The site on this putative chemotaxis protein CheW, from Gammaproteobacteria, posed a problem of mixed chemistry. Aliphatic side chains and methionines spread across strands, loops and a helix, with acidic residues close by. A partner had to cover the nonpolar surface without stranding those charges away from water. Nothing was assayed: the structures and all effects on binding were model predictions.

The target sequence was: MSELNQLSELETEGSHLHQYLTFVLKGEHYGININSVKEIIEYSNVTGIPLMPDFVKGVLNLRGDVVPVIDLSLRFGKDATEIQHRSCIVILEVPHEDTRVTMGVVVDAVNEVLEIEPSQIEPPPTFGAKIRAQFIQGVVNVGEQFVILLHGDKVLSVEEMAAIIDNVVSE

The starting minibinder, of 64 residues, was: SRRRRRRRLRKYSYPYLSVLAFFFQGYSEKRQRKILRKLAPDLDEEEFEEAWSMFREIVEKKRQ

In silico complex, binder last:
């Protein structure tokens, strides 16, 4: 009885911590821990915001709340996301200081939620990745696809993005 | 002048100020004001004070 309870608790903890939402940016596959994901909506009703870095796509009204929308491809230093019928906004909740804040990211498509065991995760490659290594948790093979697992809190650091916006103002 | 003022304030509306509050709510009030002034270069003094008042209300609301 006690050994089975210990194994069950370990499996439950591991299973929740090992789930990733996978998505597509410019033909490449990415994953982010599901615990950050609140919901997924179709791309619509994003209002552009003037005098912002390009990665700030705009805002949307989510049930009465104004939510910033980030172009993740531009955040990575790539070309702007081309909005198509399959484009989605992934609504995320991320830590900021002593609270959590909600923002959206635009992606080309959302795939599935995958269970990825830590033993499957390989170190990020030294070459070939066009995004900063600090954003990458690791890589995993899923069938014939490489999936790049991201540190959501680093990619979507409100503090770092605020600093970029501030630097544009400050000269 | 009244119509032109309304057009300018529409650009610096509640959605715009909400994005600024989202990113800068952790900055000091003095720093927030400097940033808002730089990001709203086409507002005159009266328009700026209206935007600043709204921005501060949004920041204070988020702290509750």
């Amino acid at each position: 009885m006690s050994e089975l309870n210990q194994l069950s608790e370990l499996e439950t903890e591991g299973s929740h911590l090992h789930q990733y939402l996978t998505f597509v940016l410019k033909g490449e596959h990415y994953g982010i821990n599901i615990n950050s994901v609140k919901e997924i909506i179709e791309y619509s009703n994003v209002t552009g915001i003037p005098l912002m870095p390009d990665f700030v796509k705009g805002v949307l009204n989510l049930r009465g709340d104004v939510v910033p929308v980030i172009d993740l491809s531009l955040r990575f230093g790539k070309d702007a996301t081309e909005i198509q019928h399959r484009s989605c906004i992934v609504i995320l909740e991320v830590p900021h200081e002593d609270t959590r804040v909600t923002m959206g990211v635009v992606v080309d498509a959302v795939n599935e939620v995958l269970e990825i065991e830590p033993s499957q995760i390989e170190p990020p490659p030294t070459f070939g990745a066009k995004i900063r290594a600090q954003f990458i948790q690791g890589v995993v093979n899923v069938g014939e696809q490489f999936v790049i697992l991201l540190h959501g809190d680093k990619v979507l650091s409100v503090e770092e993005m605020a600093a970029i916006i501030d630097n544009v103002v400050s000269e | 002048s009244r119509r032109r003022r309304r057009r300018r304030l529409r650009k610096y509306s509640y959605p715009y100020l909400s994005v600024l509050a989202f990113f800068f709510q952790g900055y000091s009030e003095k720093r927030q004001r400097k940033i808002l002034r730089k990001l709203a270069p086409d507002l005159d003094e009266e328009e700026f004070e209206e935007a600043w008042s709204m921005f501060r209300e949004i920041v204070e609301k988020k702290r509750q």

The binder's second helix lay across the nonpolar surface, while its third helix and the preceding loop approached the target's D166. Each design was made by mutating the incumbent, the best binder so far, and was compared with it.

The first design combined L20A and F24Q, and it underperformed badly in silico. In the second helix, L20 had rested on the target's M52, and F24 on its A162, I165 and D166. Shortening the leucine and replacing the ring with an amide presumably removed too much nonpolar surface. No reliable pose emerged, and the two effects could not be separated.

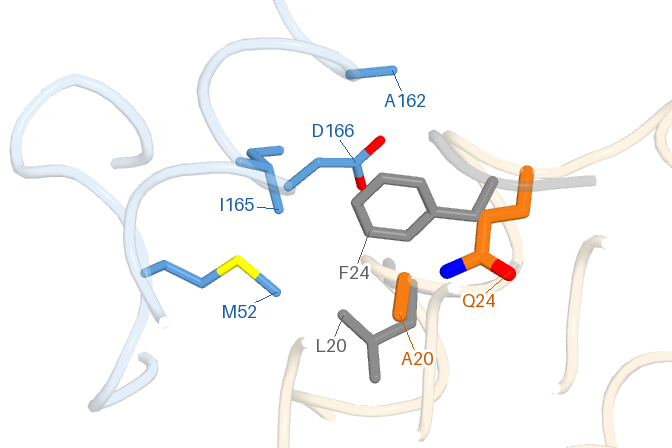
L20A and F24Q are shown with the target's M52, A162, I165 and D166, with old side chains in gray, new ones in orange and target residues in blue. Here and below, any dashes link polar atoms that lie close in one sampled model; the text counts only contacts that most of the models share.

With S18M and F23Y, the modelled interface deteriorated severely. The small S18 had sat against the target's V66, and F23 against its M161, A162 and I165. Methionine may have needed too much room, or the tyrosine hydroxyl may have lacked a partner, but the complex was too uncertain to tell.

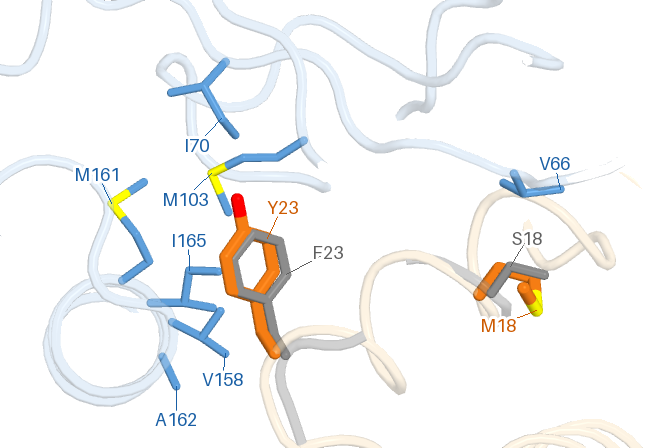
S18M and F23Y are shown near the target's V66, M161, A162 and I165.

I35Y, in the third helix, also fell far below the incumbent in silico. I35 had lain against the target's D166, which also engaged the binder's Y27 and R31. The mutant could not be placed with confidence; a large ring plausibly crowded this polar cluster.

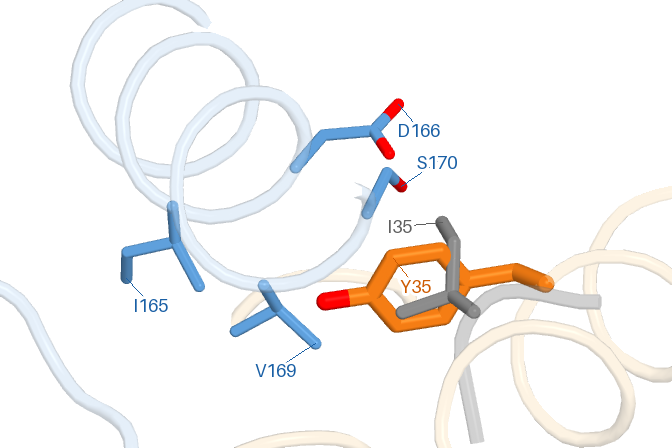
I35Y is shown with the target's I165, D166, V169 and S170.

Y16W improved the modelled interface and became the incumbent. In the second helix, the tyrosine had contacted the target's I49 and P50, whereas tryptophan kept I49 and exchanged P50 for M52. The broader indole probably suited this nonpolar loop. Farther away, the binder's K38 gained a salt bridge to the target's D166 and a hydrogen bond to its backbone, so some of the benefit may have been indirect.

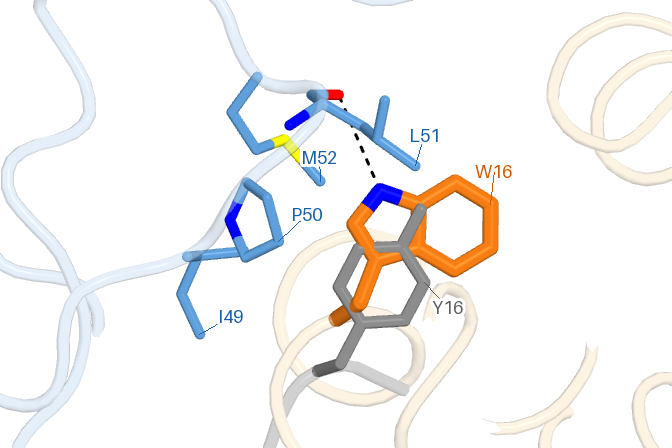
Y16W is shown beside the target's I49, P50, L51 and M52.

The next design, F23Q, underperformed by a wide margin in silico. Glutamine replaced the ring that had covered the target's M161, A162 and I165, and no dependable pose remained. Because this mutation stood alone, it implicated position 23 directly: an amide was apparently a poor substitute among side chains that offered it little hydrogen bonding.

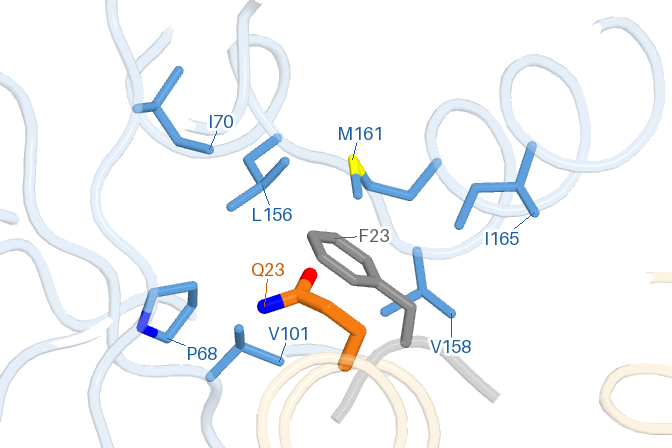
F23Q is shown with target residues including P68, V158, M161 and I165.

Pairing F23Y with F24W caused a steep deterioration of the modelled interface. The two phenylalanines had shared the target helix from M161 to D166, and their replacements left the binding mode unresolved. Aromatic character alone was evidently insufficient, although the added hydroxyl and the larger ring could not be judged separately.

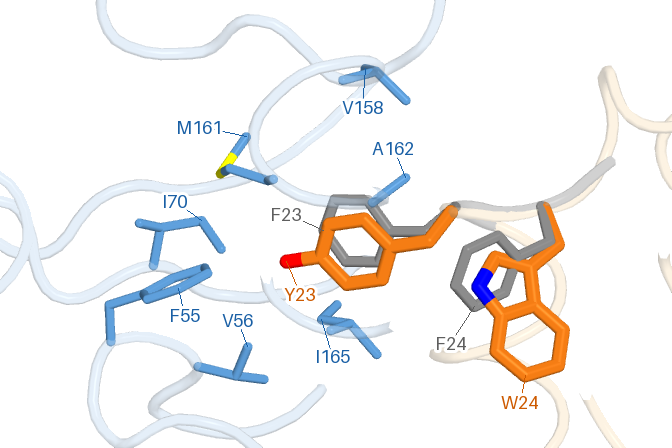
F23Y and F24W, laid onto the earlier design's pose, are shown with target residues including M161, A162 and I165.

G26S left the modelled interface about as good as before and was not retained. This loop glycine had only grazed the target's H96 and E97, while serine lay against E97 and hydrogen-bonded to it. At an interface edge, such a bond may do little more than replace one with water.

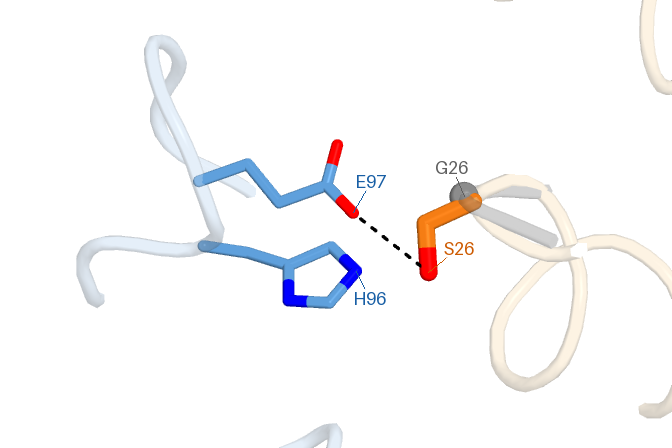
G26S is shown beside the target's H96 and E97.

A design carrying F24K and Q25Y greatly underperformed in silico. F24 had covered the target's A162, I165 and D166, and the loop residue Q25 had brushed its H96 and V101. Lysine might in principle have paired with the aspartate, but no credible pose was found. Loss of the ring was a likely cause, though the new tyrosine may have contributed.

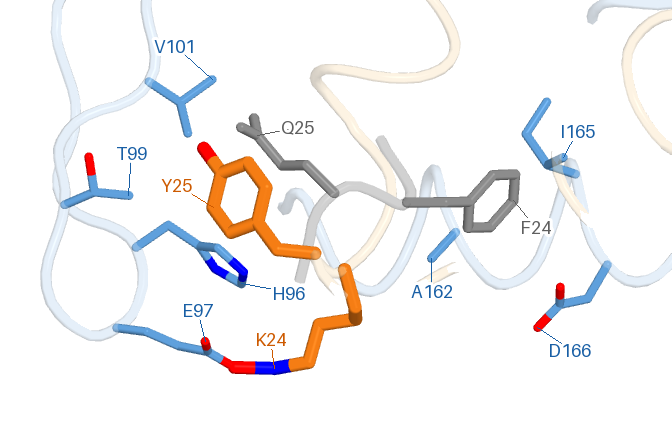
F24K and Q25Y are shown with target residues including H96, V101, A162, I165 and D166.

The modelled interface deteriorated sharply with S18A and F22G, both in the second helix. S18 had met the target's V66, and F22 had spanned its P68, V101, T102, M103 and V158. The new complex was poorly defined. Glycine was the stronger suspect, since it removes the whole side chain and tends to destabilize helices, but its effect was not isolated.

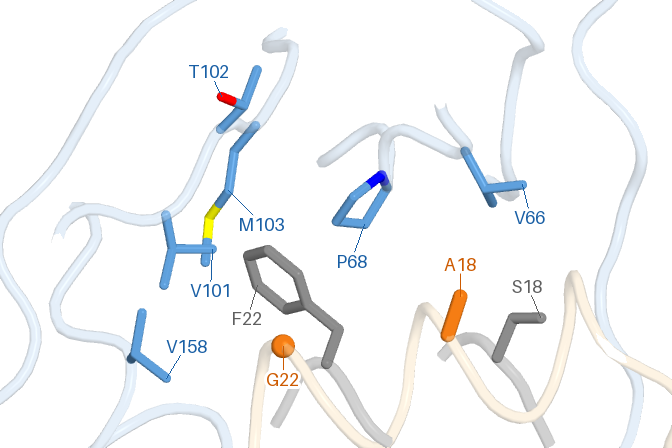
S18A and F22G are shown with the target's V66, P68, V101, T102, M103 and V158.

L39D left the design far behind the incumbent in silico. This third-helix leucine had made only glancing contact with the target's I165, yet aspartate yielded no trustworthy pose. The lost contact seemed too small to explain this. More probably, a carboxylate was costly in nonpolar surroundings near the target's acidic D166, or it disturbed the binder's own fold.

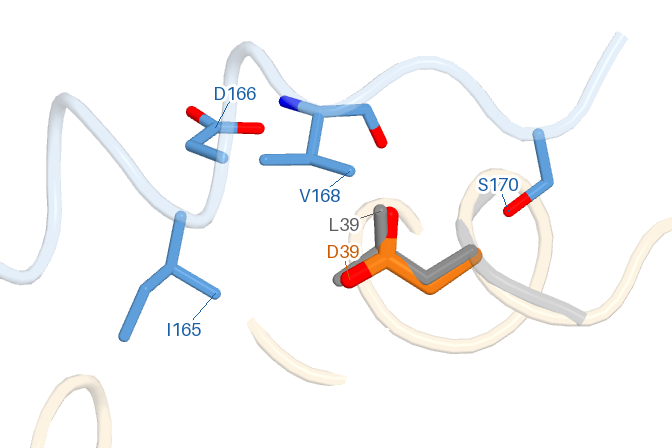
L39D, laid onto the earlier design's pose, is shown with the target's I165, D166, V168 and S170.

F22Y made the modelled interface deteriorate. Tyrosine kept the phenylalanine's contacts with the target's P68, V101, T102, M103 and V158, and added a hydrogen bond to the T102 backbone. The contacts alone did not explain the decline; the bond may not have repaid the cost of taking a hydroxyl out of water.

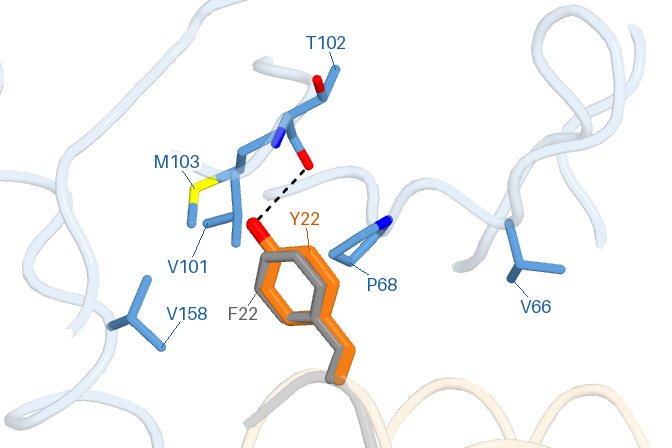
F22Y is shown with target residues including P68, V101, T102, M103 and V158.

Together, I35V and L39F outperformed the incumbent in silico, and both were carried forward. Valine touched the target's D166 more lightly than isoleucine had. Where L39 had merely skimmed the target's I165, phenylalanine settled against its L51, M52, I165 and V169, linking a loop to the helical region. The binder's Y27 regained packing and a hydrogen bond with D166, its W16 shifted from the target's M52 back to P50, and its Y12 lost the target's L51. Fuller nonpolar coverage and a less crowded aspartate were both plausible reasons for the gain.

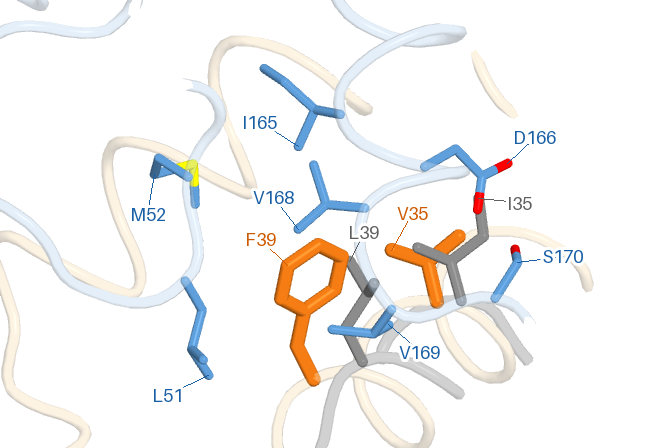
I35V and L39F are shown with target residues including L51, M52, I165, D166 and V169.

Y27R with A51L underperformed in silico. The loop tyrosine had both leaned on the target's D166 and hydrogen-bonded to it, whereas arginine formed a salt bridge with its E159. Binder position 51, in the fourth helix, had no lasting target contact before or after. F39 picked up the target's V168, but F22 lost its V158 and Q25 its H96. The new ion pair apparently did not offset the losses, though an effect of A51L on the fold remained possible.

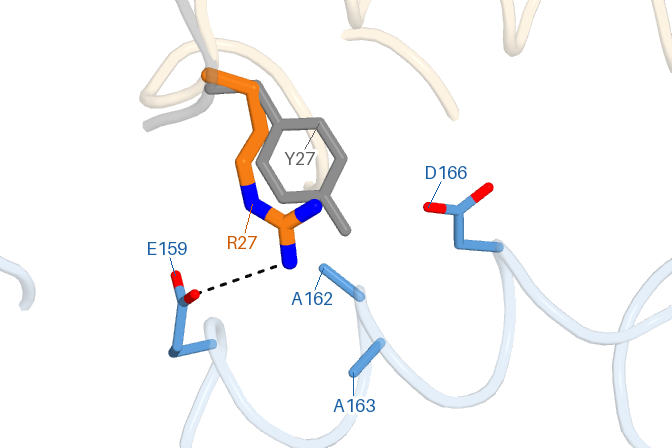
Y27R is shown with the target's E159, A162, A163 and D166.

When V35S and K38G were combined in the third helix, the modelled interface deteriorated. Serine made a hydrogen bond to the target's D166, which valine had scarcely reached. Glycine, however, gave up the lysine's salt bridge and backbone hydrogen bond with D166, along with most of its contact with the target's V169. The binder's Y27 also left D166 for the target's A162. The serine bond was probably poor compensation for this network, and glycine may have loosened the helix.

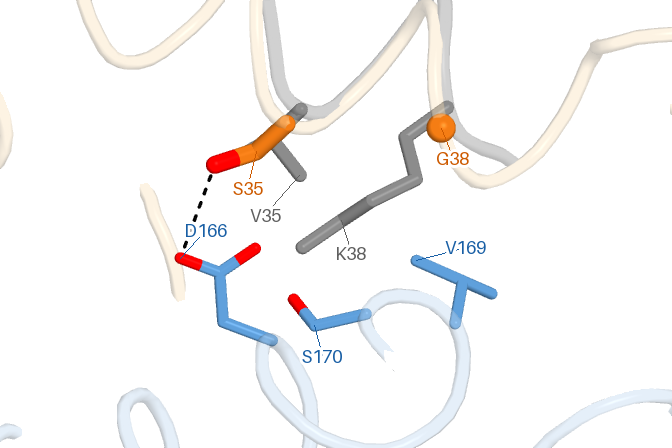
V35S and K38G are shown with the target's D166, V169 and S170.

The design bearing F22I and K62L outperformed in silico and took over as incumbent. Of the broad target patch under F22, isoleucine retained only P68, while the binder's neighbouring F23 gained the target's M103. Position 62, in the fourth helix, formed no persistent target contact as either lysine or leucine. A smaller nonpolar residue may have let F23 seat better, or L62 may have steadied the binder; the contacts did not settle which mutation mattered.

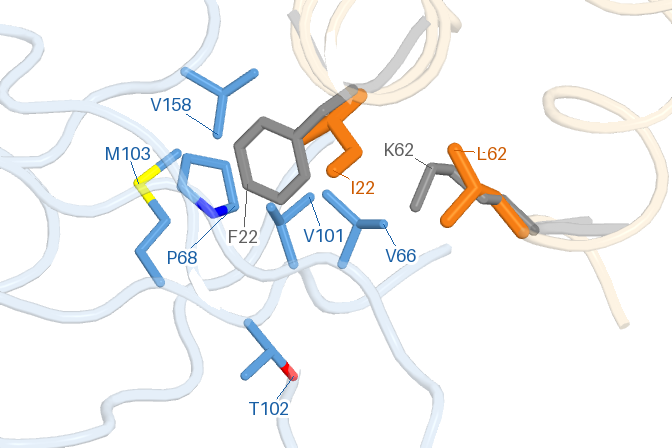
F22I and K62L are shown with target residues including P68, V101, M103 and V158.

Y12F performed on a par with the incumbent in silico and was not adopted. Neither ring held a steady target contact at this loop position, so the hydroxyl presumably had little to contribute.

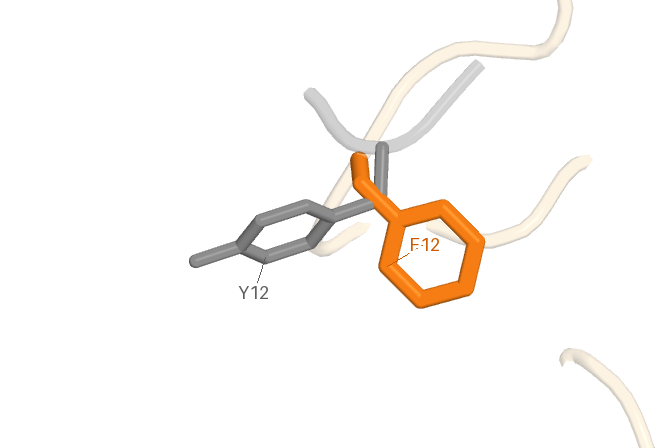
Y12F is shown with no target residue close enough to be drawn.

The best design overall carried Y16W, F22I, I35V, L39F and K62L. It far outperformed the starting binder in silico, and its interface was predicted with confidence.

Its sequence was: SRRRRRRRLRKYSYPWLSVLAIFFQGYSEKRQRKVLRKFAPDLDEEEFEEAWSMFREIVEKLRQ

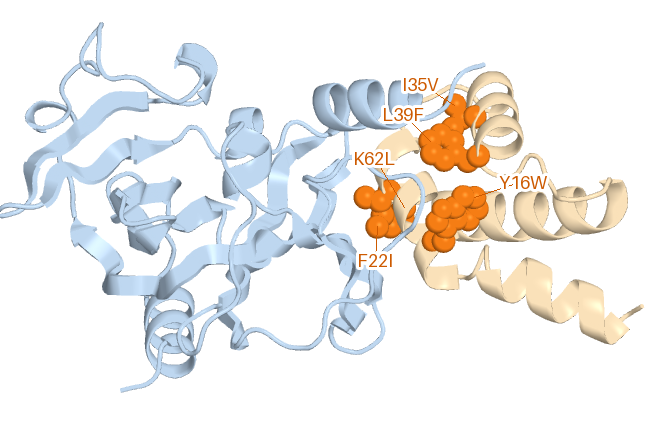
The whole final complex is shown with the target in pale blue, the binder in pale orange and the side chains that differ from the start as orange spheres.

The predictions favored a nonpolar face built around binder F23, which covered the target's P68, M103, M161, A162 and I165, with F24 beside it on the target helix. Large hydrophobic rings suited the flanks: W16 on the target's I49 and P50, and F39 on its L51, I165 and V169. Binder Y14 and S18 covered the target's V66, and V19 its M52. Position 22 appeared to need a nonpolar side chain, though not necessarily an aromatic one. Around the target's D166, the favored arrangement was a hydrogen bond from Y27 and salt bridges from R31 and K38, with a compact aliphatic residue at 35.

Single mutations argued against glutamine at binder position 23, tyrosine at 22 or 35, and aspartate at 39. Paired mutations cautioned, less directly, against replacing F24 or Y27, shortening L20, or putting glycine in the contacting helices. An added hydrogen bond or salt bridge did not by itself ensure better predicted binding.